Reading the ClpS surface: a nanobody interface, one mutation at a time

Partway along one helix of the target sits a glutamate that draws three separate side chains of the binder toward it. It carries a negative charge, yet its neighbors one turn further along the helix are greasy, so whatever faces this spot has to satisfy a charged group and an oily surface at once. The protein is the ATP-dependent Clp protease adapter protein ClpS from Pseudomonadota, which hands certain substrates to the ClpAP protease for degradation. The binder is a nanobody, a single antibody domain that grips mainly with three loops, CDR1, CDR2 and CDR3. No measured binding data stand behind anything said here; structures and effects alike are computed predictions.

Target sequence: MSTSSQNDLLLAPSAQKSDVAQPDLFEVVLHNDDYTTMDFVIEVICRFFYQTAEVAEKLMLKVHFEGSAVVGIFPRDIAETKARQVIAYAREKGHPLMCSIRPQ

Starting nanobody sequence: QVQLQESGGGLVQAGGSLRLSCAASGQTFSIYYMGWFRQAPGKEREFVALINWGSGNPYYADSVQGRFTISRDNAETTVYLQMNSLKPEDTAVYYCAAVKSRESGLGGDFDYWGQGTQVTVSS

Predicted complex (target, then binder):
């Protein structure tokens, strides 16, 4: 089937600015609280977001000083799964650590 | 208990340098982080620099990155803040502070504080 250049109707917008479907990216965010330990936050960041211990420590300190930090960026389904895993792990270990996602 | 004592503050011209020291005494084996905060008149206390006592890894506020260097001396249980390229905006009382190991809550205040040392940067 040829592309329809035979169609003399040039009515379709010829601007081919279509967004090819790419997954929307979501930030996974950790939030400060008074009870989750600093060491536990470092462990979470290393375990679920594959950061080195040194990077994880910097992110933990950012949560402490700034109230929150982005710890990973993923397509929505993965970001949701990561946030649920973090919350479940934290509750299993007795920490109130909160984790959310938001559009990048 | 841990006691912290700052020294090295003073008056310096803009563009100059100062080195602050903070000596810790008492039960210092429980220190997890140690570092510096500052408070200018009428402003909230703000973070300046922090060092992980075990690893020696430093962390800095954006406002001082590249100008200030934190370091430690384990033998003397002392941290230093080398302050270069000082600006009038750096004028403040500088406080040494420390965090206990592993029992420290994420949002908790620091466990130990010094009395502060004045740094004044004239224009």
């Amino acid at each position: 089937m040829s592309t329809s250049s035979q169609n003399d109707l040039l009515l379709a917008p010829s601007a081919q600015k279509s967004d090819v479907a790419q997954p929307d990216l979501f930030e996974v965010v950790l939030h400060n609280d008074d009870y989750t330990t600093m060491d536990f936050v470092i462990e979470v960041i290393c375990r679920f977001f594959y950061q080195t211990a040194e990077v994880a420590e910097k992110l933990m300190l950012k949560v402490h000083f700034e109230g929150s930090a982005v710890v990973g960026i993923f397509p929505r389904d993965i970001a949701e799964t990561k946030a649920r895993q973090v919350i479940a792990y934290a509750r299993e270990k007795g920490h109130p650590l909160m984790c959310s996602i938001r559009p990048q | 208990q841990v006691q912290l004592q700052e020294s090295g503050g003073g008056l310096v011209q803009a563009g100059g340098s100062l080195r602050l020291s903070c000596a810790a005494s008492g039960q210092t084996f429980s220190i997890y982080y140690m570092g510096w905060f500052r408070q200018a008149p009428g402003k909230e206390r703000e973070f300046v620099a922090l060092i992980n006592w075990g690893s020696g890894n430093p962390y800095y506020a954006d406002s001082v990155q590249g100008r200030f260097t934190i370091s430690r001396d384990n033998a003397e249980t002392t941290v230093y803040l080398q302050m270069n390229s000082l600006k009038p905006e750096d004028t403040a009382v500088y406080y040494c502070a420390a965090v206990k190991s592993r029992e420290s809550g994420l949002g908790g205040d620091f466990d130990y504080w010094g009395q502060g040392t004045q740094v004044t940067v004239s224009s």

Residues are numbered sequentially along each chain, not by an antibody scheme. The glutamate is Glu57 of the target. In the starting model, the binder's Tyr33 in CDR1 and its Asn52 and Tyr59 in CDR2 all hydrogen-bonded to it and rested against it. Nearby, the target's Met60, Leu61 and Phe65 formed an oily strip, met by the binder's Tyr33 and Leu50 and by two framework residues, Phe37 and Phe47. CDR3 lay along the target loop from Asn32 to Thr37 and the start of the next helix at Met38. There the binder's Leu106 reached into a pocket lined by the target's Val41, Met60 and Val63, while the backbones of Ser104, Leu106 and Gly107 made hydrogen bonds. Each design below was built on the best one so far, called the template.

The first design carried Asn52→Asp, in CDR2. Its predicted affinity was about level with the template's, so the mutation was not kept. Asn52 had hydrogen-bonded to the target's Glu57 and rested against it. Asp52 kept the packing but lost the hydrogen bond and brought a second negative charge close to the first. That would be expected to cost something, and the contacts do not explain why no clear cost was predicted.

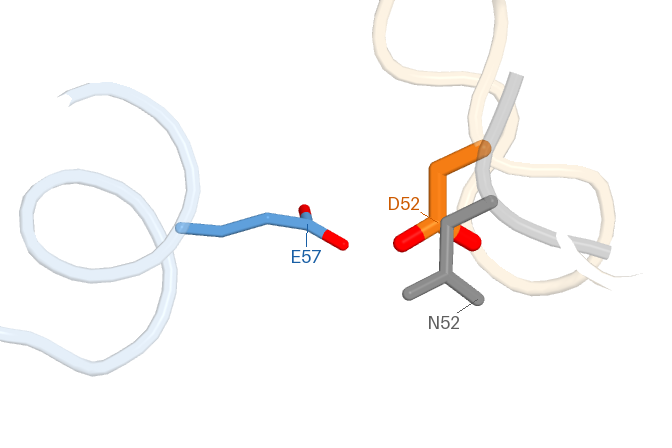
Asn52→Asp beside the target's Glu57, with the old side chain in gray, the new one in orange and the target residue in blue. Dashes in these pictures mark polar contacts in a single prediction; the text counts only contacts that most of the models share.

The next design changed Ser55→Asn, also in CDR2. The predicted effect was close to neutral, and the template stayed as it was. Ser55 had no lasting contact with the target, and the longer Asn55 only grazed Glu57. A plausible reading is that so slight a touch was too little to matter.

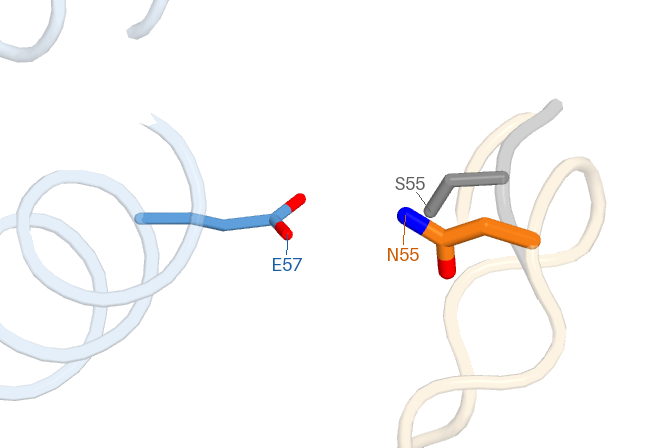
Ser55→Asn in CDR2, shown with the target's Glu57.

In the third design, Gly107→Asn was placed in CDR3. It was computed to be neither clearly favorable nor clearly unfavorable, and it was not carried forward. The backbone of residue 107 hydrogen-bonded to the target's Asn32 and Asp33 before and after the change. The new side chain added hydrogen bonds to Asn32 and Asp34 and packed against Asn32. The extra contacts brought no predicted gain, perhaps because polar groups at a surface already bond well to water and win little by trading partners.

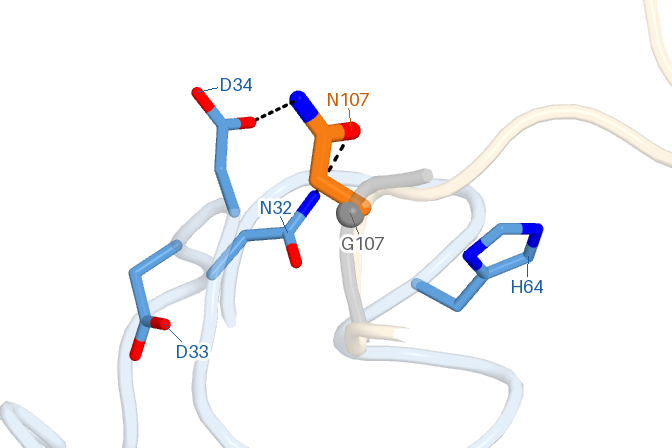
Gly107→Asn in CDR3, near the target's Asn32, Asp33, Asp34 and His64.

Position 52 was then changed again, this time by Asn52→His. Predicted affinity was lower than the template's, and the mutation was dropped. The asparagine's hydrogen bond to Glu57 disappeared, and the histidine made only a fleeting contact with that residue. Since Asp52 had also lost the hydrogen bond without a clear penalty, the likelier difference is that aspartate still packed against Glu57, whereas the bulkier histidine ring did not.

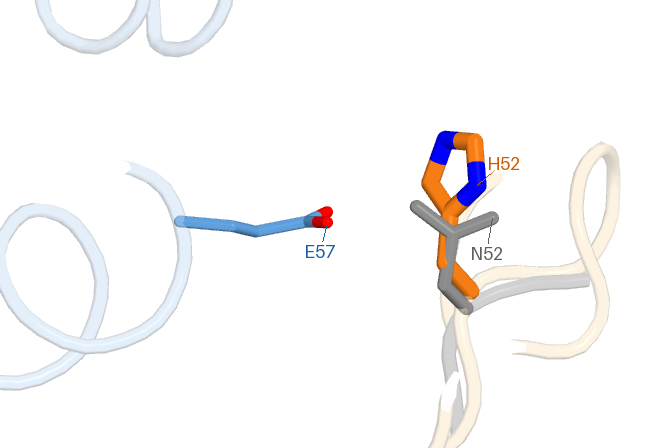
Asn52→His in CDR2, facing the target's Glu57.

The following design combined two CDR2 mutations, Asn52→Tyr/Tyr59→Asn. The predicted effect was strongly negative, and neither mutation was kept. In the template, both positions hydrogen-bonded to Glu57, and Tyr59 also lay across the target's Lys58 and Leu61. In the new design the model could not place either side chain with confidence, so no replacement contacts can be relied on. The pair in effect swapped a small polar residue and a large aromatic one, and the inference is that the tyrosine could not do its work from the other position. How much each mutation contributed cannot be separated.

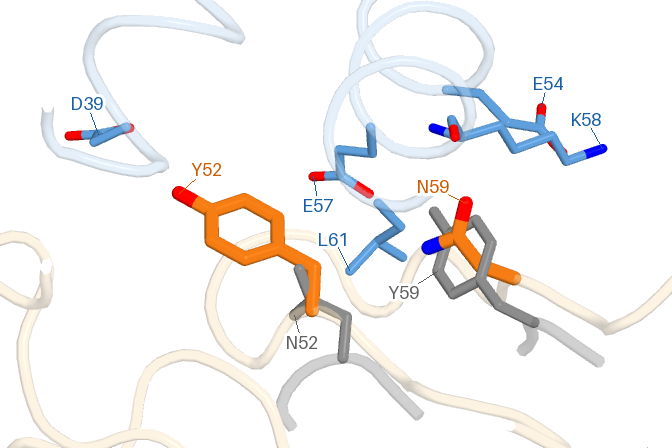
Asn52→Tyr/Tyr59→Asn, with the target's Asp39, Glu54, Glu57, Lys58 and Leu61.

Next, Tyr59→Leu was tried by itself. Predicted affinity fell by a large margin, and the template was left alone. Tyr59 had offered the target two things: a hydrogen bond to Glu57 and a broad ring against Glu57, Lys58 and Leu61. Leucine is oily enough for Leu61 but cannot form a hydrogen bond through its side chain, and the model found no dependable position for it. The loss of the bond to Glu57 is a reasonable suspect.

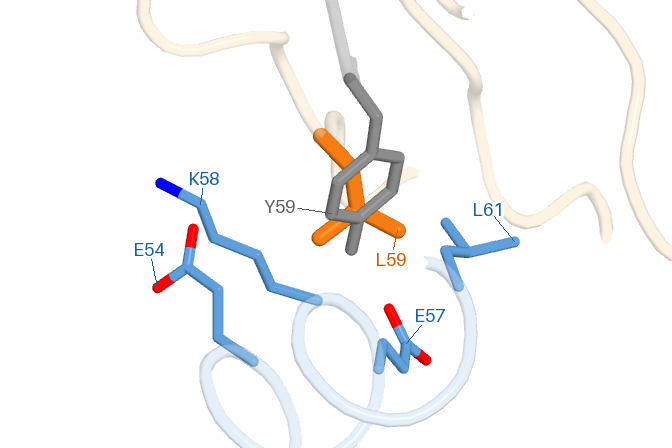
Tyr59→Leu in CDR2, with the target's Glu54, Glu57, Lys58 and Leu61.

Tyr59→Arg came next at the same position. It was computed to be unfavorable, and it was set aside. A positive charge might look like a natural partner for Glu57, but no such pairing appeared in the model: Arg59 packed only on the target's Leu61, and the contacts with Glu57 and Lys58 were gone. Again the missing hydrogen bond to Glu57 probably counted, and the positively charged Lys58 nearby would not be expected to welcome an arginine.

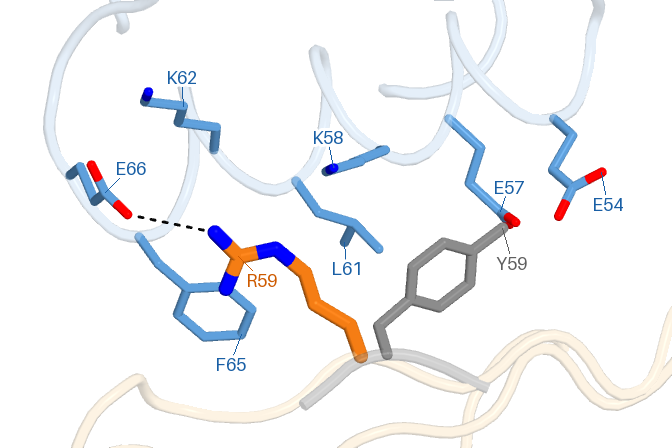
Tyr59→Arg in CDR2, surrounded by the target's Glu54, Glu57, Lys58, Leu61, Lys62, Phe65 and Glu66.

The next design moved to CDR1 with Tyr32→Asp. Predicted affinity was lower, and the mutation was not kept. Neither the tyrosine nor the aspartate had a steady contact with the target, so position 32 itself gives no direct explanation. What did change was next door, where the binder's Tyr33 lost its packing on the target's Leu61. One possibility is that a small charged residue supported the loop less well than a large aromatic ring.

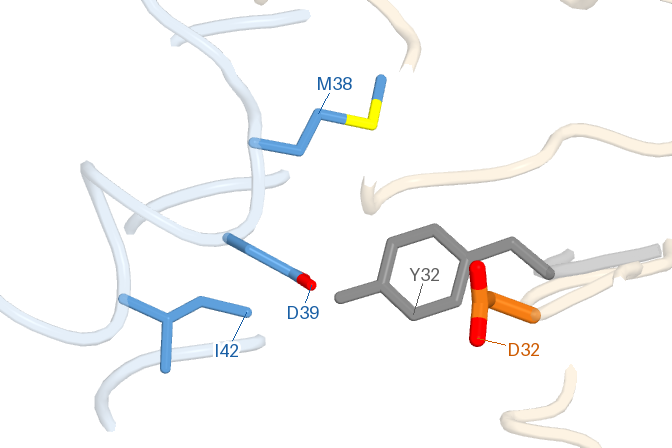
Tyr32→Asp in CDR1, near the target's Met38, Asp39 and Ile42.

Leu50→His followed, at the start of CDR2. The predicted effect was strongly negative, and leucine stayed in the template. Leu50 had sat against the target's Leu61 and Phe65, in the middle of the oily strip. The model could not settle the histidine in any trustworthy position. The likely reason is polarity: histidine is a poor substitute for leucine between oily partners, where its ring nitrogens would lose contact with water.

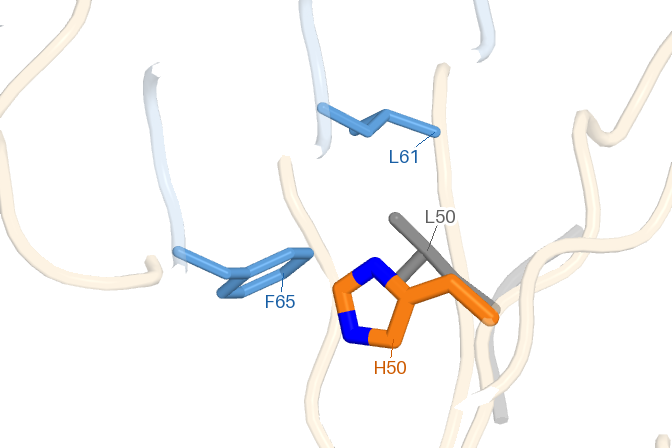
Leu50→His in CDR2, against the target's Leu61 and Phe65.

Another design joined Tyr32→Asn/Tyr59→Trp, one mutation in CDR1 and one in CDR2. Its predicted affinity was lower than the template's, and both were dropped. Trp59 spread over the target's Lys58, Leu61, Lys62 and Phe65, but it no longer touched Glu57 or hydrogen-bonded to it. Position 32 had no steady contact with the target before or after. Elsewhere, the binder's Asn57 gained a hydrogen bond to the target's Glu54, while Tyr33 lost its packing on Met60. The lost bond between residue 59 and Glu57 may have outweighed the wider oily contact, but with two mutations present neither can be blamed alone.

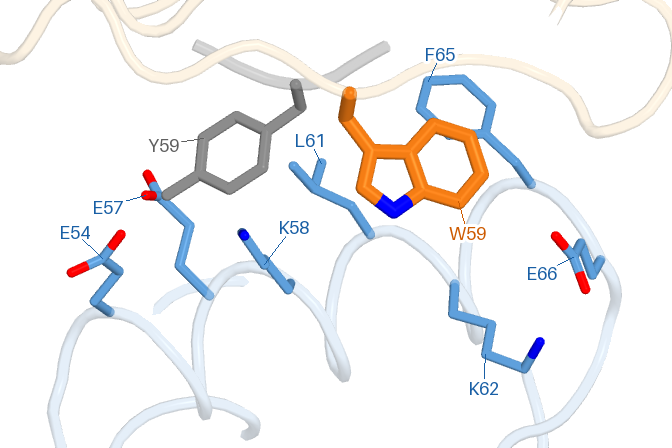
Tyr59→Trp from the paired design, with the target's Glu54, Glu57, Lys58, Leu61, Lys62, Phe65 and Glu66.

Val99→Asn was next, near the beginning of CDR3. This mutation was computed to be favorable, and it became part of the template. Val99 had made no steady contact with the target, and Asn99 only brushed Met38. Tyr33 even gave up its packing on Met60. The contacts therefore do not explain the gain, and it is safer to leave it unexplained.

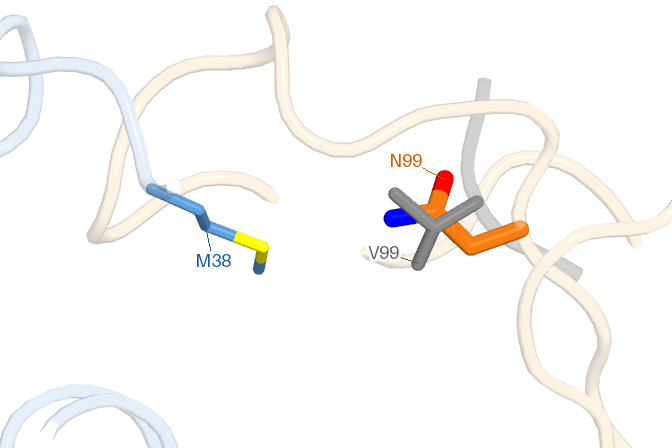
Val99→Asn in CDR3, with the target's Met38.

On this new template, the next design carried Ser55→Asn/Asp109→Pro, in CDR2 and CDR3. The predicted effect was negative, and the template did not change. Neither position held a steady contact with the target, before or after. Ser55→Asn had been close to neutral on the earlier template, which points some suspicion toward Asp109→Pro, but this design cannot settle the matter.

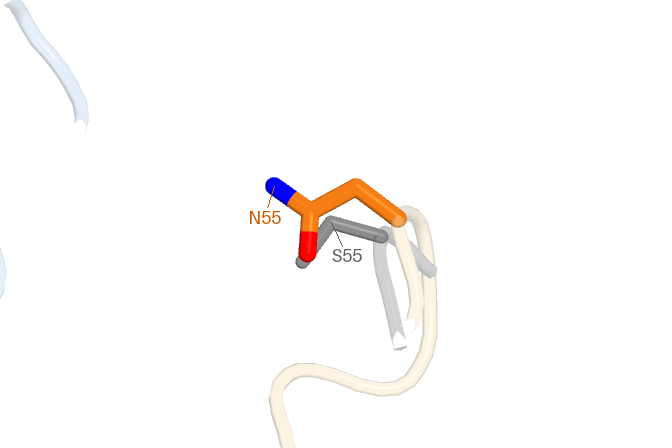
Ser55→Asn from the paired design, with no target residue close enough to be drawn.

Gly105→Tyr then put a large aromatic side chain in CDR3. Predicted affinity was lower, and glycine remained. Gly105 had barely brushed the target loop, while Tyr105 packed on its Asp34, Tyr35 and Thr37. Tyr33 also regained Met60, and the binder's Ser104 gained packing on Met38. Against this, Arg102 of the binder lost its backbone hydrogen bonds to the target's Met38 and Asp39, along with its packing on Met38. The bulk of the tyrosine may have pushed CDR3 out of its best fit.

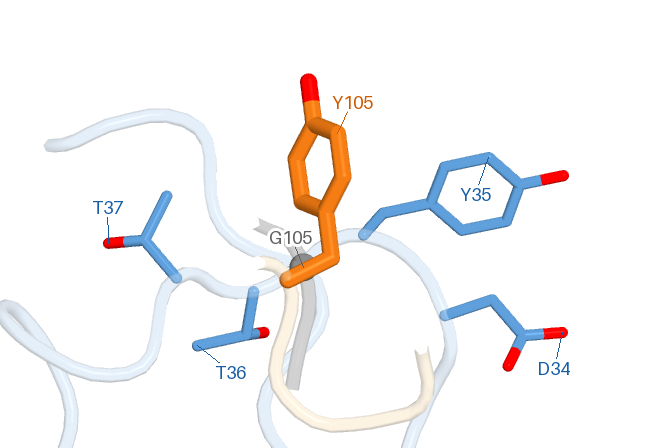
Gly105→Tyr in CDR3, against the target's Asp34, Tyr35, Thr36 and Thr37.

The next design held Tyr33→Phe, in CDR1, a change that removes a single hydroxyl group. Predicted affinity was higher, and phenylalanine entered the template beside Asn99. Residue 33 lost its hydrogen bond to Glu57 but packed on Glu57, Met60 and Leu61. The neighboring Tyr32 now made the hydrogen bond to Glu57 and also packed on it and on Met38. Two like charges, the binder's Asp62 and the target's Glu66, were no longer close together, although Arg102 lost packing on Met38 and Ile42. A fair inference is that the purely oily ring suited Met60 and Leu61, while Tyr32 supplied the polar contact that had been given up.

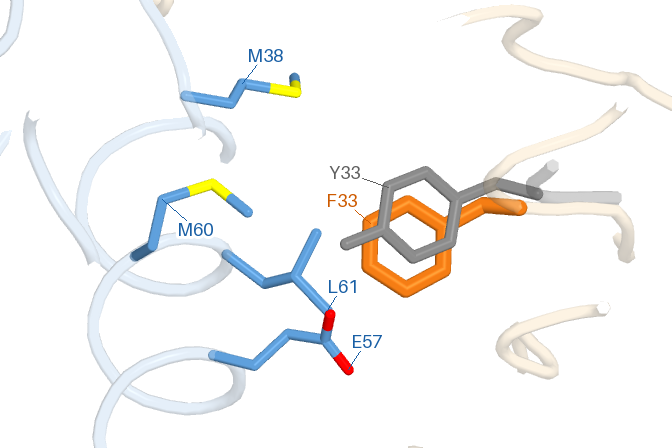
Tyr33→Phe in CDR1, with the target's Met38, Glu57, Met60 and Leu61.

With that template, Lys100→Leu/Leu106→Ile was introduced in CDR3. The predicted effect was strongly negative, and both mutations were rejected. On paper the local contacts had grown: Leu100 packed on the target's Met38 and His64, and Ile106 kept its backbone hydrogen bonds to Thr36 and His64 while touching more residues than Leu106 had. Yet Tyr32 lost its packing on Met38 and Glu57, and Phe33 lost Met60. Leu100 may have crowded Tyr32 away from Met38, but the two mutations cannot be judged separately here.

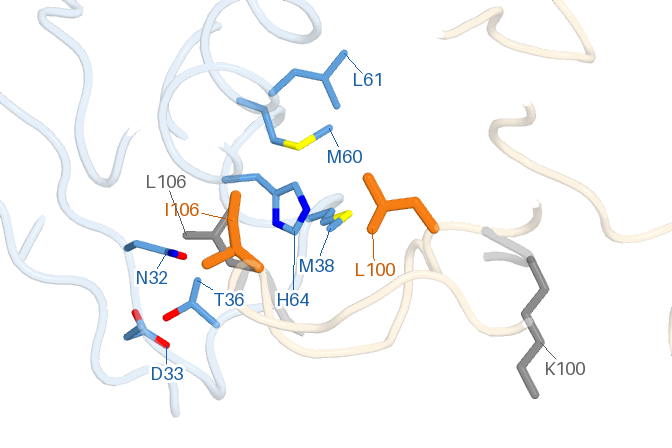
Lys100→Leu/Leu106→Ile in CDR3, with the target's Asn32, Asp33, Thr36, Met38, Met60, Leu61 and His64.

The following design paired Phe33→Trp/Gly107→Arg, in CDR1 and CDR3. It was computed to be highly unfavorable, and the template was unchanged. Trp33 touched the same three residues as Phe33. Arg107 formed a salt bridge with the target's Asp34, and its side chain hydrogen-bonded to the backbone of Asn32. Around them, however, Tyr32 left Glu57 for Asp39, and Arg102 lost its backbone hydrogen bond to Met38. Tyr59 did gain a hydrogen bond to the backbone of Glu54. The added bulk may have shifted the loops, though which mutation was responsible is unknown.

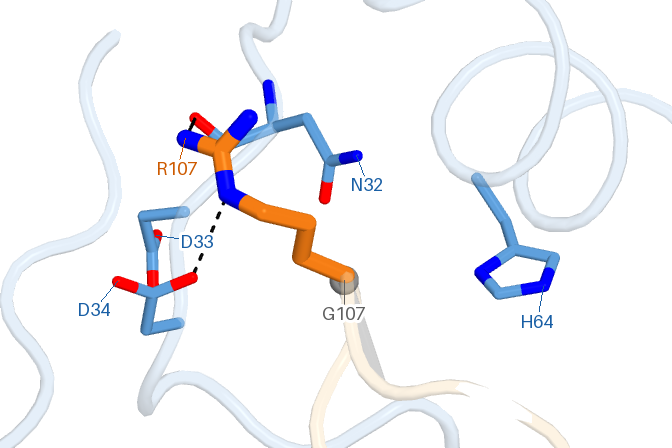
Gly107→Arg from the paired design, near the target's Asn32, Asp33, Asp34 and His64.

Asp109→Pro was then tested alone, late in CDR3. Predicted affinity was lower, and aspartate was retained. Residue 109 had no steady contact with the target in either form, but Tyr32 lost its packing on Met38. Proline restricts the backbone, so it may have altered the shape of CDR3 from a distance. The result also suggests that this mutation accounted for much of the earlier loss alongside Ser55→Asn, although the template had changed in between.

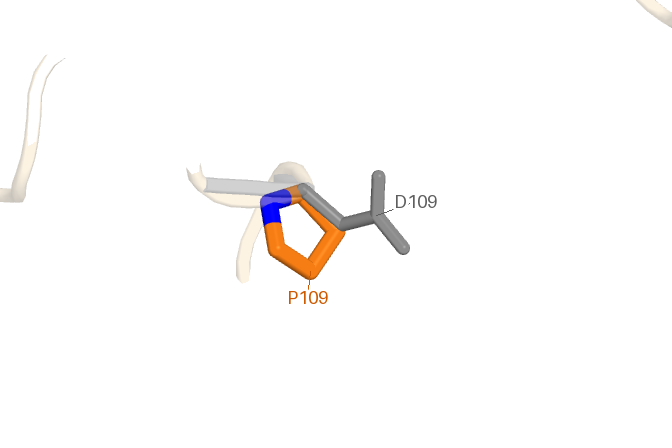
Asp109→Pro in CDR3, with no target residue close enough to be drawn.

The next design combined two neighbors in CDR3, Gly105→Pro/Leu106→Ile. Predicted affinity was higher, and both mutations joined the template. Pro105 packed on the target's Tyr35, where glycine had only brushed the loop around it. Ile106 kept its backbone hydrogen bonds to Thr36 and His64 and packed on Thr36, Val41, Met60, Val63 and His64, giving up Asn32. One likely contribution is the modest oily surface of proline, which met an aromatic partner without the bulk of tyrosine. The two mutations were never separated on this template, so the gain belongs to the pair.

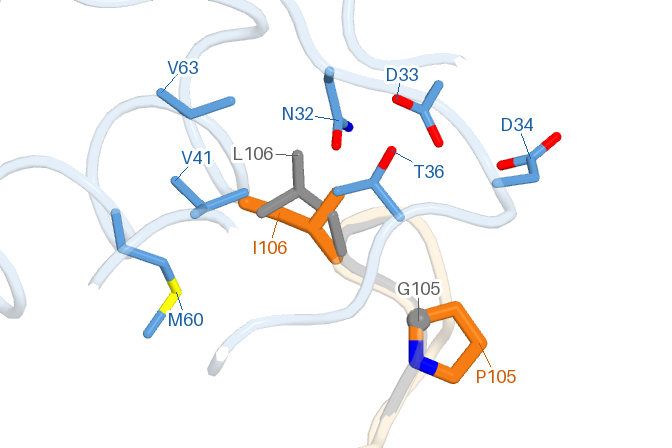
Gly105→Pro/Leu106→Ile in CDR3, with the target's Asn32, Asp33, Asp34, Thr36, Val41, Met60 and Val63.

That was the last design, and it was also the best. It differed from the starting nanobody by Tyr33→Phe, Val99→Asn, Gly105→Pro and Leu106→Ile, and its predicted affinity was far higher. In its model, Tyr32, Asn52 and Tyr59 all hydrogen-bonded to Glu57, and Arg102 formed salt bridges with the target's Asp39 and Glu57.

Final nanobody sequence: QVQLQESGGGLVQAGGSLRLSCAASGQTFSIYFMGWFRQAPGKEREFVALINWGSGNPYYADSVQGRFTISRDNAETTVYLQMNSLKPEDTAVYYCAANKSRESPIGGDFDYWGQGTQVTVSS

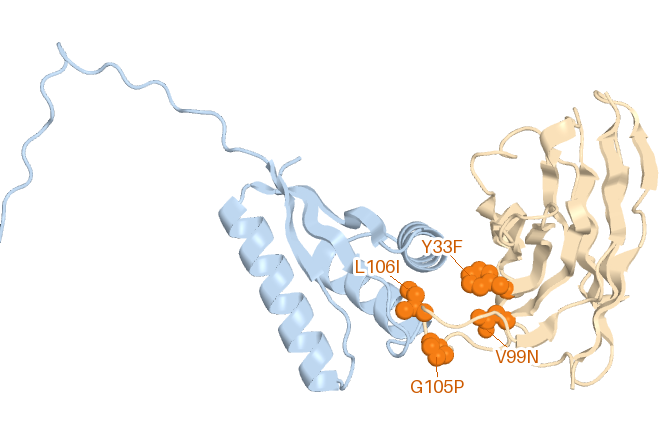
The whole final complex, with the target in pale blue, the binder in pale orange and the side chains that differ from the start as orange spheres.

What, then, does this face of ClpS want from a binder? Around Glu57, the predictions favor side chains that can hydrogen-bond. Tyrosine at 59 is the clearest case, since leucine and arginine were each predicted to be worse alone, and asparagine and tryptophan fared no better in pairs. At 52, asparagine or aspartate was acceptable and histidine was not. Tyrosine is also the safer choice at 32, though its direct contacts appeared only after position 33 had changed.

Along the oily strip of Met60, Leu61 and Phe65, the predictions favor oily side chains: leucine at 50, where histidine was very costly, and phenylalanine at 33, which did better than tyrosine. Tryptophan at 33 was seen only in a poor pair, so it remains undecided. At 106, a branched oily residue suits the pocket formed by Val41, Met60 and Val63. Isoleucine served well beside Pro105 but appeared in a poor design beside Leu100, so its own effect is open.

In CDR3, the predictions favor preserving the backbone hydrogen bonds to the loop from Asn32 to Thr36 and to Met38. Proline at 105, together with Ile106, was favorable, whereas tyrosine there was not. Proline at 109 was unfavorable. Glycine at 107 is a sound default: asparagine added contacts without a gain, and arginine appeared only in a design that fared badly. Asparagine at 99 is favored, for reasons the contacts do not show.

The broader lesson is to avoid judging a mutation by the contacts it adds. Several designs gained local contacts and were still predicted to bind less well, often when neighboring residues lost theirs. A new side chain has to be weighed together with what the rest of the interface gives up to make room for it.